A nanobody against a phosphopantetheine-binding protein

The nanobody covers a patch of neighbouring helices and the loop that trails from them on a phosphopantetheine-binding protein of the Rhizobium/Agrobacterium group. This surface mixes nonpolar side chains with glutamates. All structures and binding outcomes here are computed predictions, and none comes from an assay.

Target sequence: GYVAPEGAVEETLAAIWADLLRVERVGRHDNFFELGGHSLLAVRAVNRLASVFTIDVTLRSLFERPIMTDQAAYIEARLAISVAPSQGHREIEI

Starting nanobody: QVQLQESGGGLVQAGGSLRLSCAASGRTSGIAVIGWFRQAPGKEREFVATVGWSSGRTVYADFVKGRFTLSRDNAKNMVYLQMNSLKPEDTAVYYCGASVIDEIGGELRLVDYWGQGTQVTVSS

Predicted starting complex, target first:
Amino acid sequence: GYVAPEGAVEETLAAIWADLLRVERVGRHDNFFELGGHSLLAVRAVNRLASVFTIDVTLRSLFERPIMTDQAAYIEARLAISVAPSQGHREIEI
Amino acid sequence: QVQLQESGGGLVQAGGSLRLSCAASGRTSGIAVIGWFRQAPGKEREFVATVGWSSGRTVYADFVKGRFTLSRDNAKNMVYLQMNSLKPEDTAVYYCGASVIDEIGGELRLVDYWGQGTQVTVSS
């Protein structure tokens, strides 16, 4: 059954998938491709994820980890905290 | 905003242990990843260890080689770094850092936050 996303990365990922797949909601254990995903949507998904998280999200990662929580964990493992603003700025003052 | 406060630093002999703590406060619901970085005099800040907020999955720098263990207590918004088998080259200011998902200009963006640092000094 449906299990709601937990934490900021899962909530963000679920929202992106739901929008692209045109479904009302995406749960922790949902599979991108079982919800109607295909190659073109997968490319769009990884591009949006790469833009939001400022990381290199590969198409292979989505095919290898199509379950929402697995993709979210992959994203979390690749997130980098900027060590210094020596190579363009990715920090935004609030 | 997210605020991070480190504690637990100090002076220790080589081979010794220290446990660093990081308290997160403010809008902690947006934290994506949180962890530890260090900066030795005259060097750039370098990655030590991070943990994914949802997954609990940890990533360690190669130089750690099993000597440090990162853990978290999400209920208390605390992250810990247990440092064992300390070496003089581990001497540095240790910073807690977090990457937080925030909405800026109608778009979701990652914003990095840093603590003020805690000094770790390992004598030979």
């Amino acid at each position: 059954g449906y299990v709601a996303p937990e934490g900021a990365v899962e909530e963000t990922l679920a929202a992106i998938w739901a929008d692209l797949l045109r479904v009302e909601r995406v749960g922790r254990h949902d599979n991108f491709f079982e919800l109607g995903g295909h190659s073109l949507l997968a490319v769009r998904a990884v591009n949006r994820l790469a833009s939001v998280f400022t990381i290199d999200v590969t198409l292979r990662s989505l095919f290898e980890r199509p379950i929402m929580t697995d993709q979210a964990a992959y994203i979390e493992a690749r997130l980098a905290i900027s060590v210094a603003p020596s190579q363009g700025h990715r920090e935004i003052e609030i | 905003q997210v605020q991070l406060q480190e504690s637990g630093g100090g002076l220790v002999q080589a081979g010794g242990s220290l446990r660093l703590s990081c308290a997160a406060s403010g809008r902690t619901s947006g934290i994506a990843v949180i962890g530890w970085f260090r900066q030795a005099p005259g060097k750039e800040r370098e990655f030590v260890a991070t943990v994914g907020w949802s997954s609990g999955r940890t990533v360690y720098a190669d130089f750690v080689k099993g000597r440090f263990t990162l853990s978290r207590d999400n209920a208390k918004n605390m992250v810990y770094l247990q440092m064992n088998s300390l070496k003089p080259e581990d001497t540095a200011v240790y910073y807690c850092g977090a990457s937080v998902i925030d909405e800026i200009g109608g778009e979701l963006r990652l914003v990095d936050y840093w603590g003020q640092g805690t000094q770790v000094t390992v004598s030979s």

Numbering runs sequentially along each chain, without an antibody scheme. Each mutant is made from the best design so far, the parent, and compared with it. Residues belong to the nanobody unless marked as the target's.

R27Y replaces a CDR1 arginine that has no steady contact with the target. Judged against the parent, the mutant's predicted hold is looser. No reliable binding arrangement emerges, and the contacts do not explain why.

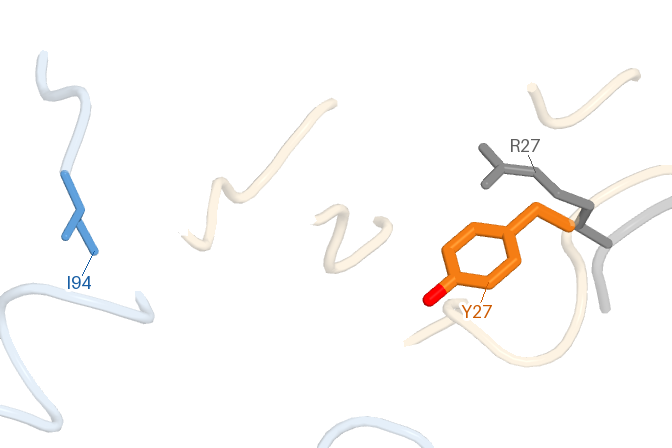
R27Y near target Ile94, with the old side chain gray, the new one orange and the target's residues blue. Only one of the repeated predictions is pictured each time, with dashes for its possible hydrogen bonds; some don't hold up in repeat predictions, and the text doesn't count them.

R57K and G97D come together. Arg57 in CDR2 grazes target Ala73 and Ala77, while Gly97 in CDR3 has no lasting contact. The pair makes the predicted interaction much weaker, and the nanobody finds no convincing placement. Adding a charged side chain where glycine had none is the more drastic change, but the two are not separated here.

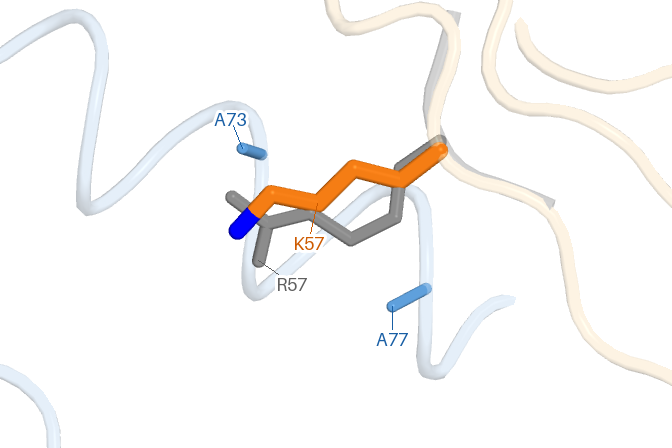
R57K beside target Ala73 and Ala77, overlaid on the parent's pose.

The next mutant combines G52N, V100A and L108P. Gly52 in CDR2 brushes target Glu76. In CDR3, Val100 has no steady partner and Leu108 lightly meets target Thr12 and Val52. Together they greatly weaken predicted binding. The complex is too uncertain to assign contacts or single out a cause.

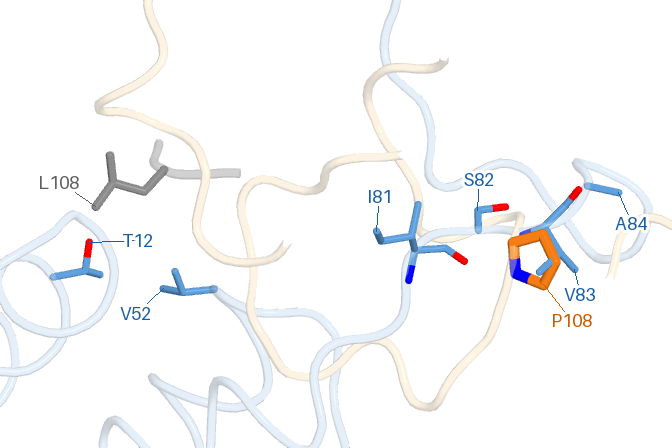
L108P near target Thr12 and Val52, overlaid on the parent's pose.

S99K lengthens a CDR3 serine that makes no steady contact. The mutant's predicted hold is far firmer, and it becomes the parent. The nanobody shifts, and Lys99 lies along target Leu79, Ala80 and Ile81, hydrogen bonding to the backbone of Ala80. Lysine probably suits this helix end because its carbon chain covers nonpolar groups while its amine reaches exposed carbonyl oxygens.

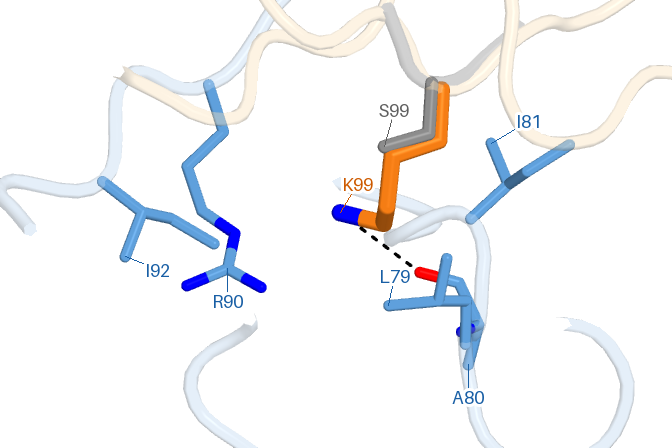
S99K with target Leu79, Ala80 and Ile81.

G52N is now paired with S55G in CDR2. Gly52 only skims target Glu76, whereas Ser55 hydrogen bonds to it through side chain and backbone and rests against target Ala73. Relative to the parent, the modelled interaction is much weaker. In a shifted pose, Asn52 hydrogen bonds to Glu76, but Gly55 loses the serine's contacts. That trade may be a poor one, though neither mutation is tested alone.

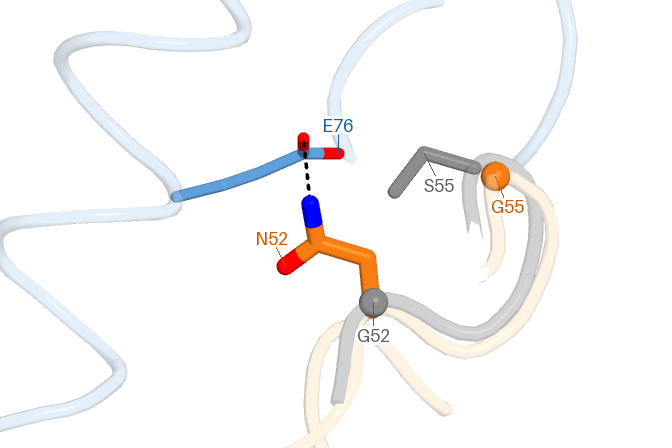
S55G and G52N around target Glu76, with the parent overlaid on the new pose.

G97F and D112W put aromatic rings into CDR3. Gly97 grazes target Ile81, and Asp112 lies against it while hydrogen bonding to the backbone of target Ser82. The pair weakens predicted binding. Trp112 meets target Val83, Phe97 finds no steady partner, and the nanobody moves so that Val33 and Phe37 lose Ile81. The added bulk may not repay the lost hydrogen bond and packing.

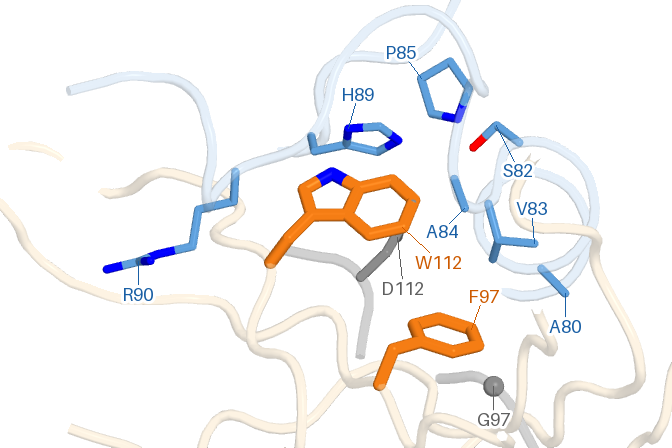
D112W and G97F near target Ala80, Ser82 and Val83.

G52I gives a branched side chain to the glycine that brushes target Glu76. The computed hold is firmer than the parent's, and the mutation is kept. Ile52 leans on Glu76, and the pose adjusts: Val33 moves onto target Ala80, Thr50 hydrogen bonds to the Ala80 backbone, and framework Phe47 takes over target Ile81 from Val33 and Phe37. Isoleucine seems to fill a gap and reseat the nanobody on the helix.

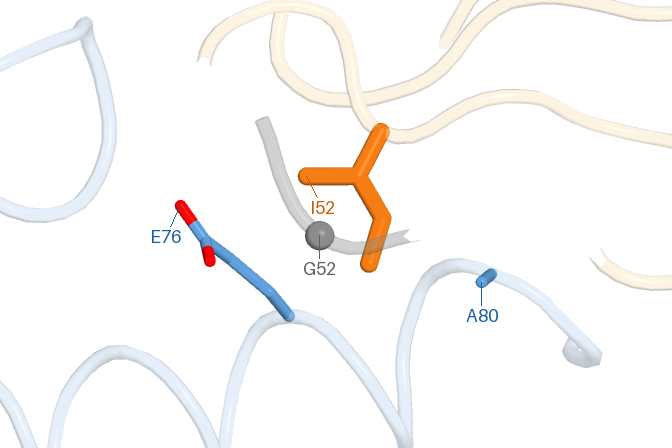
G52I beside target Glu76 and Ala80.

I52L swaps that isoleucine, which rests on target Glu76, for its isomer. This makes the predicted interaction much weaker. Leu52 touches both Glu76 and target Ala80, but Lys99 loses a hydrogen bond to target Ser82. The contacts hardly account for so large a drop. Branching close to the backbone may matter more here than hydrophobicity alone.

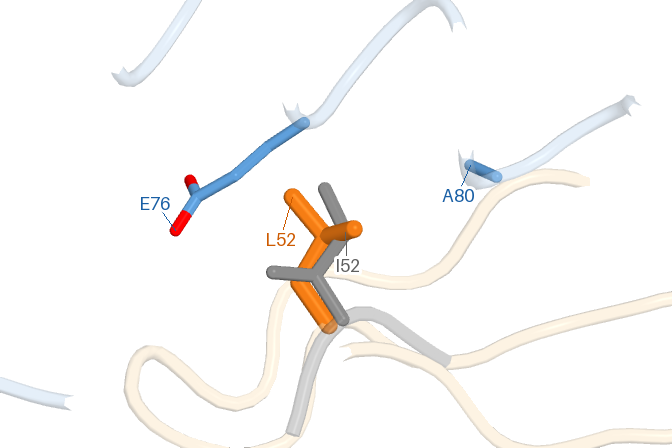
I52L beside target Glu76 and Ala80.

L110A trims a CDR3 leucine that sits against target Phe53 and Leu79 and shares a backbone hydrogen bond with target Val52. It weakens predicted binding. Ala110 keeps the bond and Phe53 but no longer reaches Leu79. As the pose shifts, Ile101 loses target Val9 and Lys99 its bond to target Ser82. Leucine's reach probably helps brace CDR3 across this nonpolar patch.

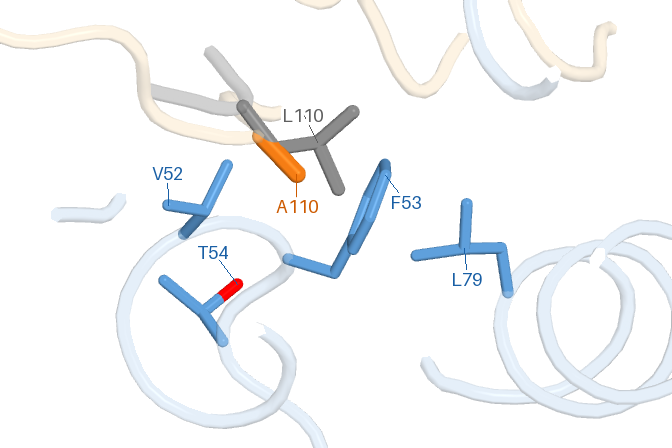
L110A with target Val52, Phe53 and Leu79.

I34M, R57K and D112Q arrive together. Ile34 in CDR1 and Arg57 have no steady contacts in this parent, and Asp112 just reaches target Ala84 and Pro85. The mutant's predicted hold is firmer, so all three carry forward. Met34 and Lys57 stay clear of the target, Gln112 settles against Pro85, and Lys99 gains hydrogen bonds to the backbone of target Leu79 and Ser82. A neutral amide may suit the loop better than an acid, but the credit cannot be divided. Lys57 is tolerated here, which casts suspicion on G97D in the earlier pair.

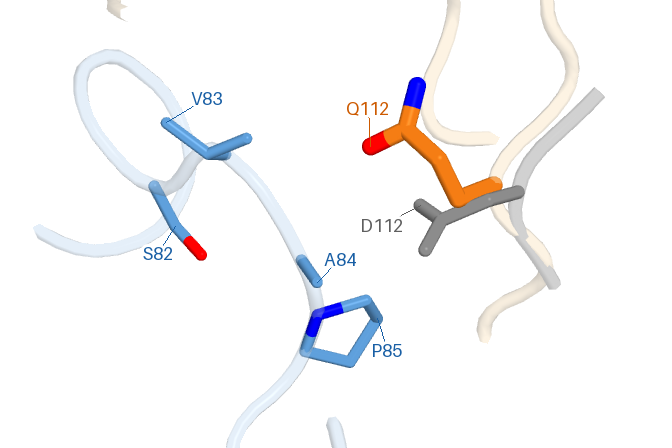
D112Q along target Ser82, Val83, Ala84 and Pro85.

G30A, S54W and L110W span all three CDRs. Gly30 grazes target Ala8, Ser54 hydrogen bonds to target Glu76, and Leu110 contacts target Val52, Phe53 and Leu79. The combination makes the modelled interaction much weaker. Ala30 has no steady partner, and Trp54 gives up the Glu76 bond for contact with target Gly7. Trp110 spreads onto target Ala8 and Val9, while Ile101 loses Ala8 and Phe53. The large ring may be crowding out its neighbour, although the other mutations could contribute.

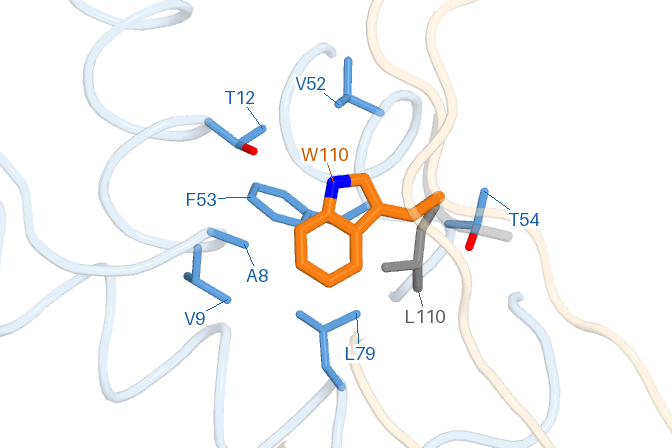
L110W among target Ala8, Val9, Val52, Phe53 and Leu79.

V33Y enlarges a CDR1 valine seated against target Leu79 and Ala80. It sharply weakens predicted binding, leaving no well-defined complex. The space against this helix is probably too tight for a tyrosine ring.

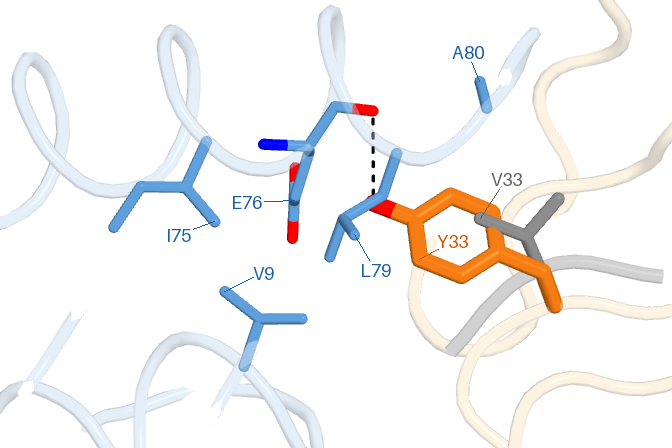
V33Y near target Leu79 and Ala80.

I101E puts an acid in place of the CDR3 isoleucine that covers target Ala8, Val9 and Phe53. Judged against the parent, the predicted hold is far looser, with no trustworthy docking. A carboxylate would likely have to shed water against this greasy patch with nothing to pair with.

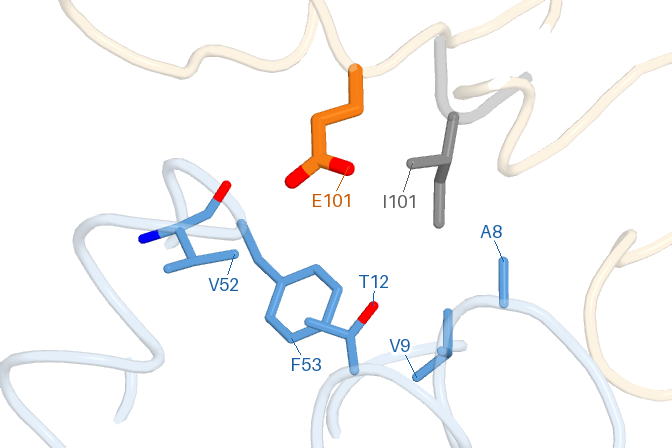
I101E facing target Ala8, Val9 and Phe53.

I31L is combined with L108P. Ile31 in CDR1 brushes target Ala8, and Leu108 only skims target Thr12 and Val52. The pair makes the predicted interaction stronger and passes into the parent. Leu31 still only brushes Ala8, but Pro108 nestles against Thr12 and Val52, and neighbouring Glu107 gains a salt bridge to target Arg48. Ile52 loses a contact with target Ala80. Proline may set the loop in a useful shape, though it is not isolated and also appeared in an earlier, unfavourable triple mutant with a different parent.

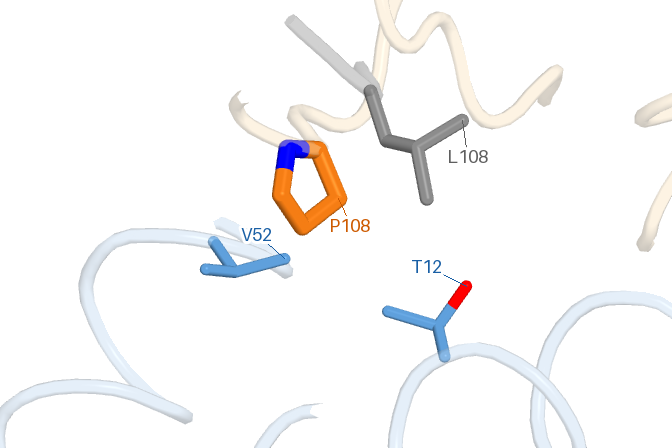
L108P against target Thr12 and Val52.

I101T, V111F and Y113H all alter CDR3. Ile101 covers target Ala8, Val9 and Phe53, Val111 grazes target Gln87 and Gly88, and Tyr113 grazes target Ser86 and Gly88. Together they greatly weaken predicted binding, and no dependable pose remains. A polar residue at 101 is a plausible cause, as with glutamate, but the other mutations are not cleared.

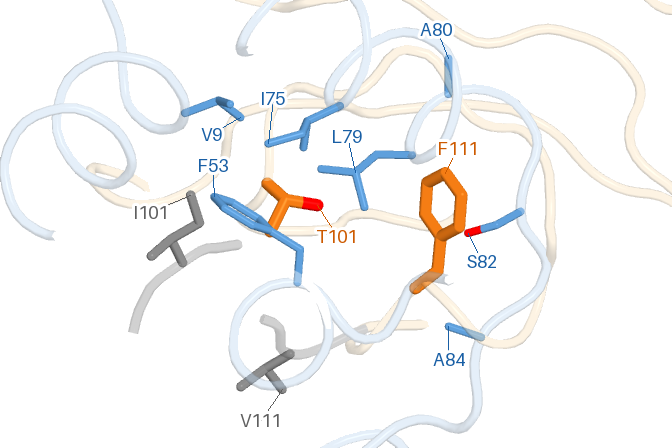
I101T and V111F near target Val9, Phe53 and Leu79, overlaid on the parent's pose.

L31F comes with T50D. Leu31 lightly meets target Ala8, while Thr50 in CDR2 touches target Ala80 and hydrogen bonds to its backbone. The mutant's computed hold is far looser. Phe31 still just grazes Ala8, and Asp50 has no steady contact. The nanobody slides, with Val33 and Val59 leaving Ala80 and target Ile81 passing from Phe47 to other residues. Aspartate cannot donate a hydrogen bond as threonine's hydroxyl does, which may explain the slip.

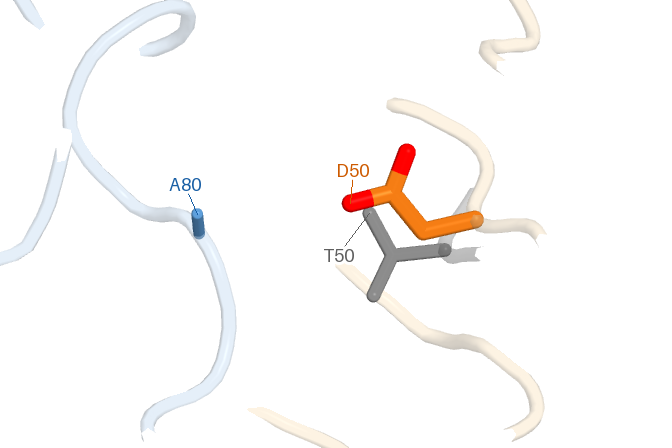
T50D beside target Ala80.

T50Y and E107D change the threonine bonded to target Ala80 and the glutamate paired with target Arg48. Relative to the parent, the predicted interaction is much weaker. Tyr50 touches Ala80 without the hydrogen bond, and the shorter Asp107 scarcely reaches Arg48. The pose moves, and again Val33 and Val59 lose Ala80 and Phe47 loses target Ile81. This recurring pattern suggests that Thr50 positions its neighbours, though the lost salt bridge may also count.

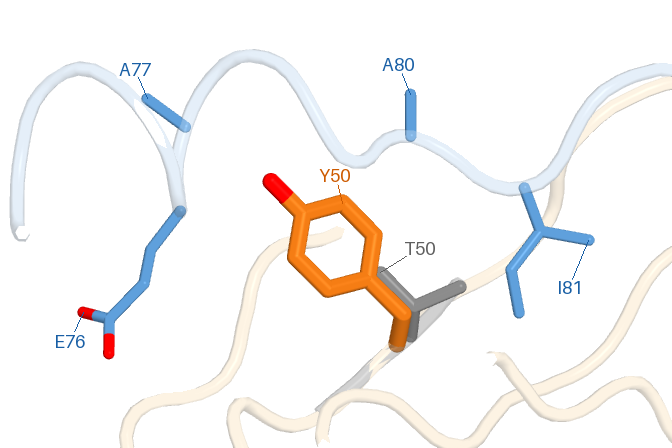
T50Y near target Glu76, Ala77, Ala80 and Ile81.

S54R replaces the CDR2 serine that hydrogen bonds to target Glu76. It leaves predicted binding about unchanged, and the parent stays. Arg54 forms salt bridges with target Glu10 and Glu76 and touches target Glu6 and Gly7, but it also approaches target Arg28. Repulsion there, and the cost of ordering a long side chain, may cancel the gains.

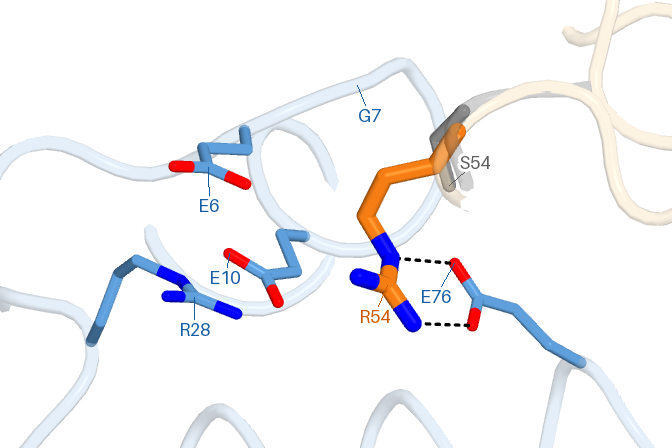
S54R among target Glu6, Gly7, Glu10, Arg28 and Glu76.

The best design carries I31L, I34M, G52I, R57K, S99K, L108P and D112Q. It is predicted to bind far better than the starting nanobody, with a confidently modelled interface.

Final nanobody: QVQLQESGGGLVQAGGSLRLSCAASGRTSGLAVMGWFRQAPGKEREFVATVIWSSGKTVYADFVKGRFTLSRDNAKNMVYLQMNSLKPEDTAVYYCGAKVIDEIGGEPRLVQYWGQGTQVTVSS

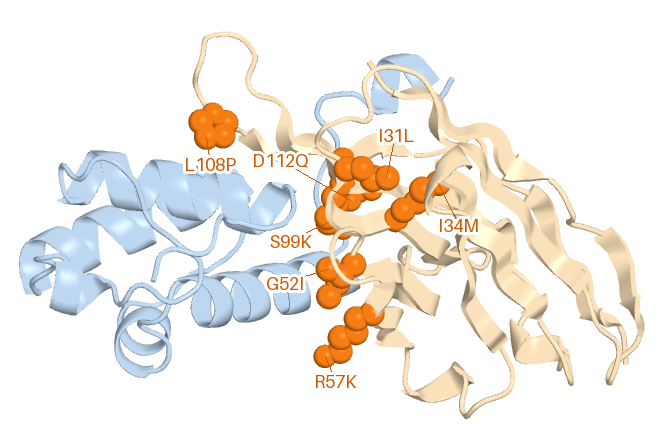
The final complex, with the target pale blue, the nanobody pale orange and the side chains that differ from the start as orange spheres.

The predictions favor a close fit around the target's helix end, from Glu76 to Ser82. This calls for lysine at 99 to reach the backbone, isoleucine at 52, a compact valine at 33 and, probably, threonine's small hydrogen bond donor at 50. Ser54 is enough for target Glu76, and arginine brings no net gain. Framework Phe47 covers target Ile81, while Phe37, Arg45 and Trp114 surround target Val83.

On the target's nonpolar patch of Ala8, Val9, Val52, Phe53 and Leu79, they favor medium aliphatic side chains, Ile101 and Leu110. Pro108, Glu107 reaching target Arg48, and a neutral Gln112 by the loop complete the interface, though the evidence for these comes only from combined mutations.

They disfavor tyrosine at 27 or 33, leucine at 52, an acid at 101 and alanine at 110. Less certainly, they argue against replacing Thr50, filling in Gly97, or placing tryptophan at 110 or 112. Extra contacts from a single side chain are a poor guide on this target, especially when its neighbours lose theirs.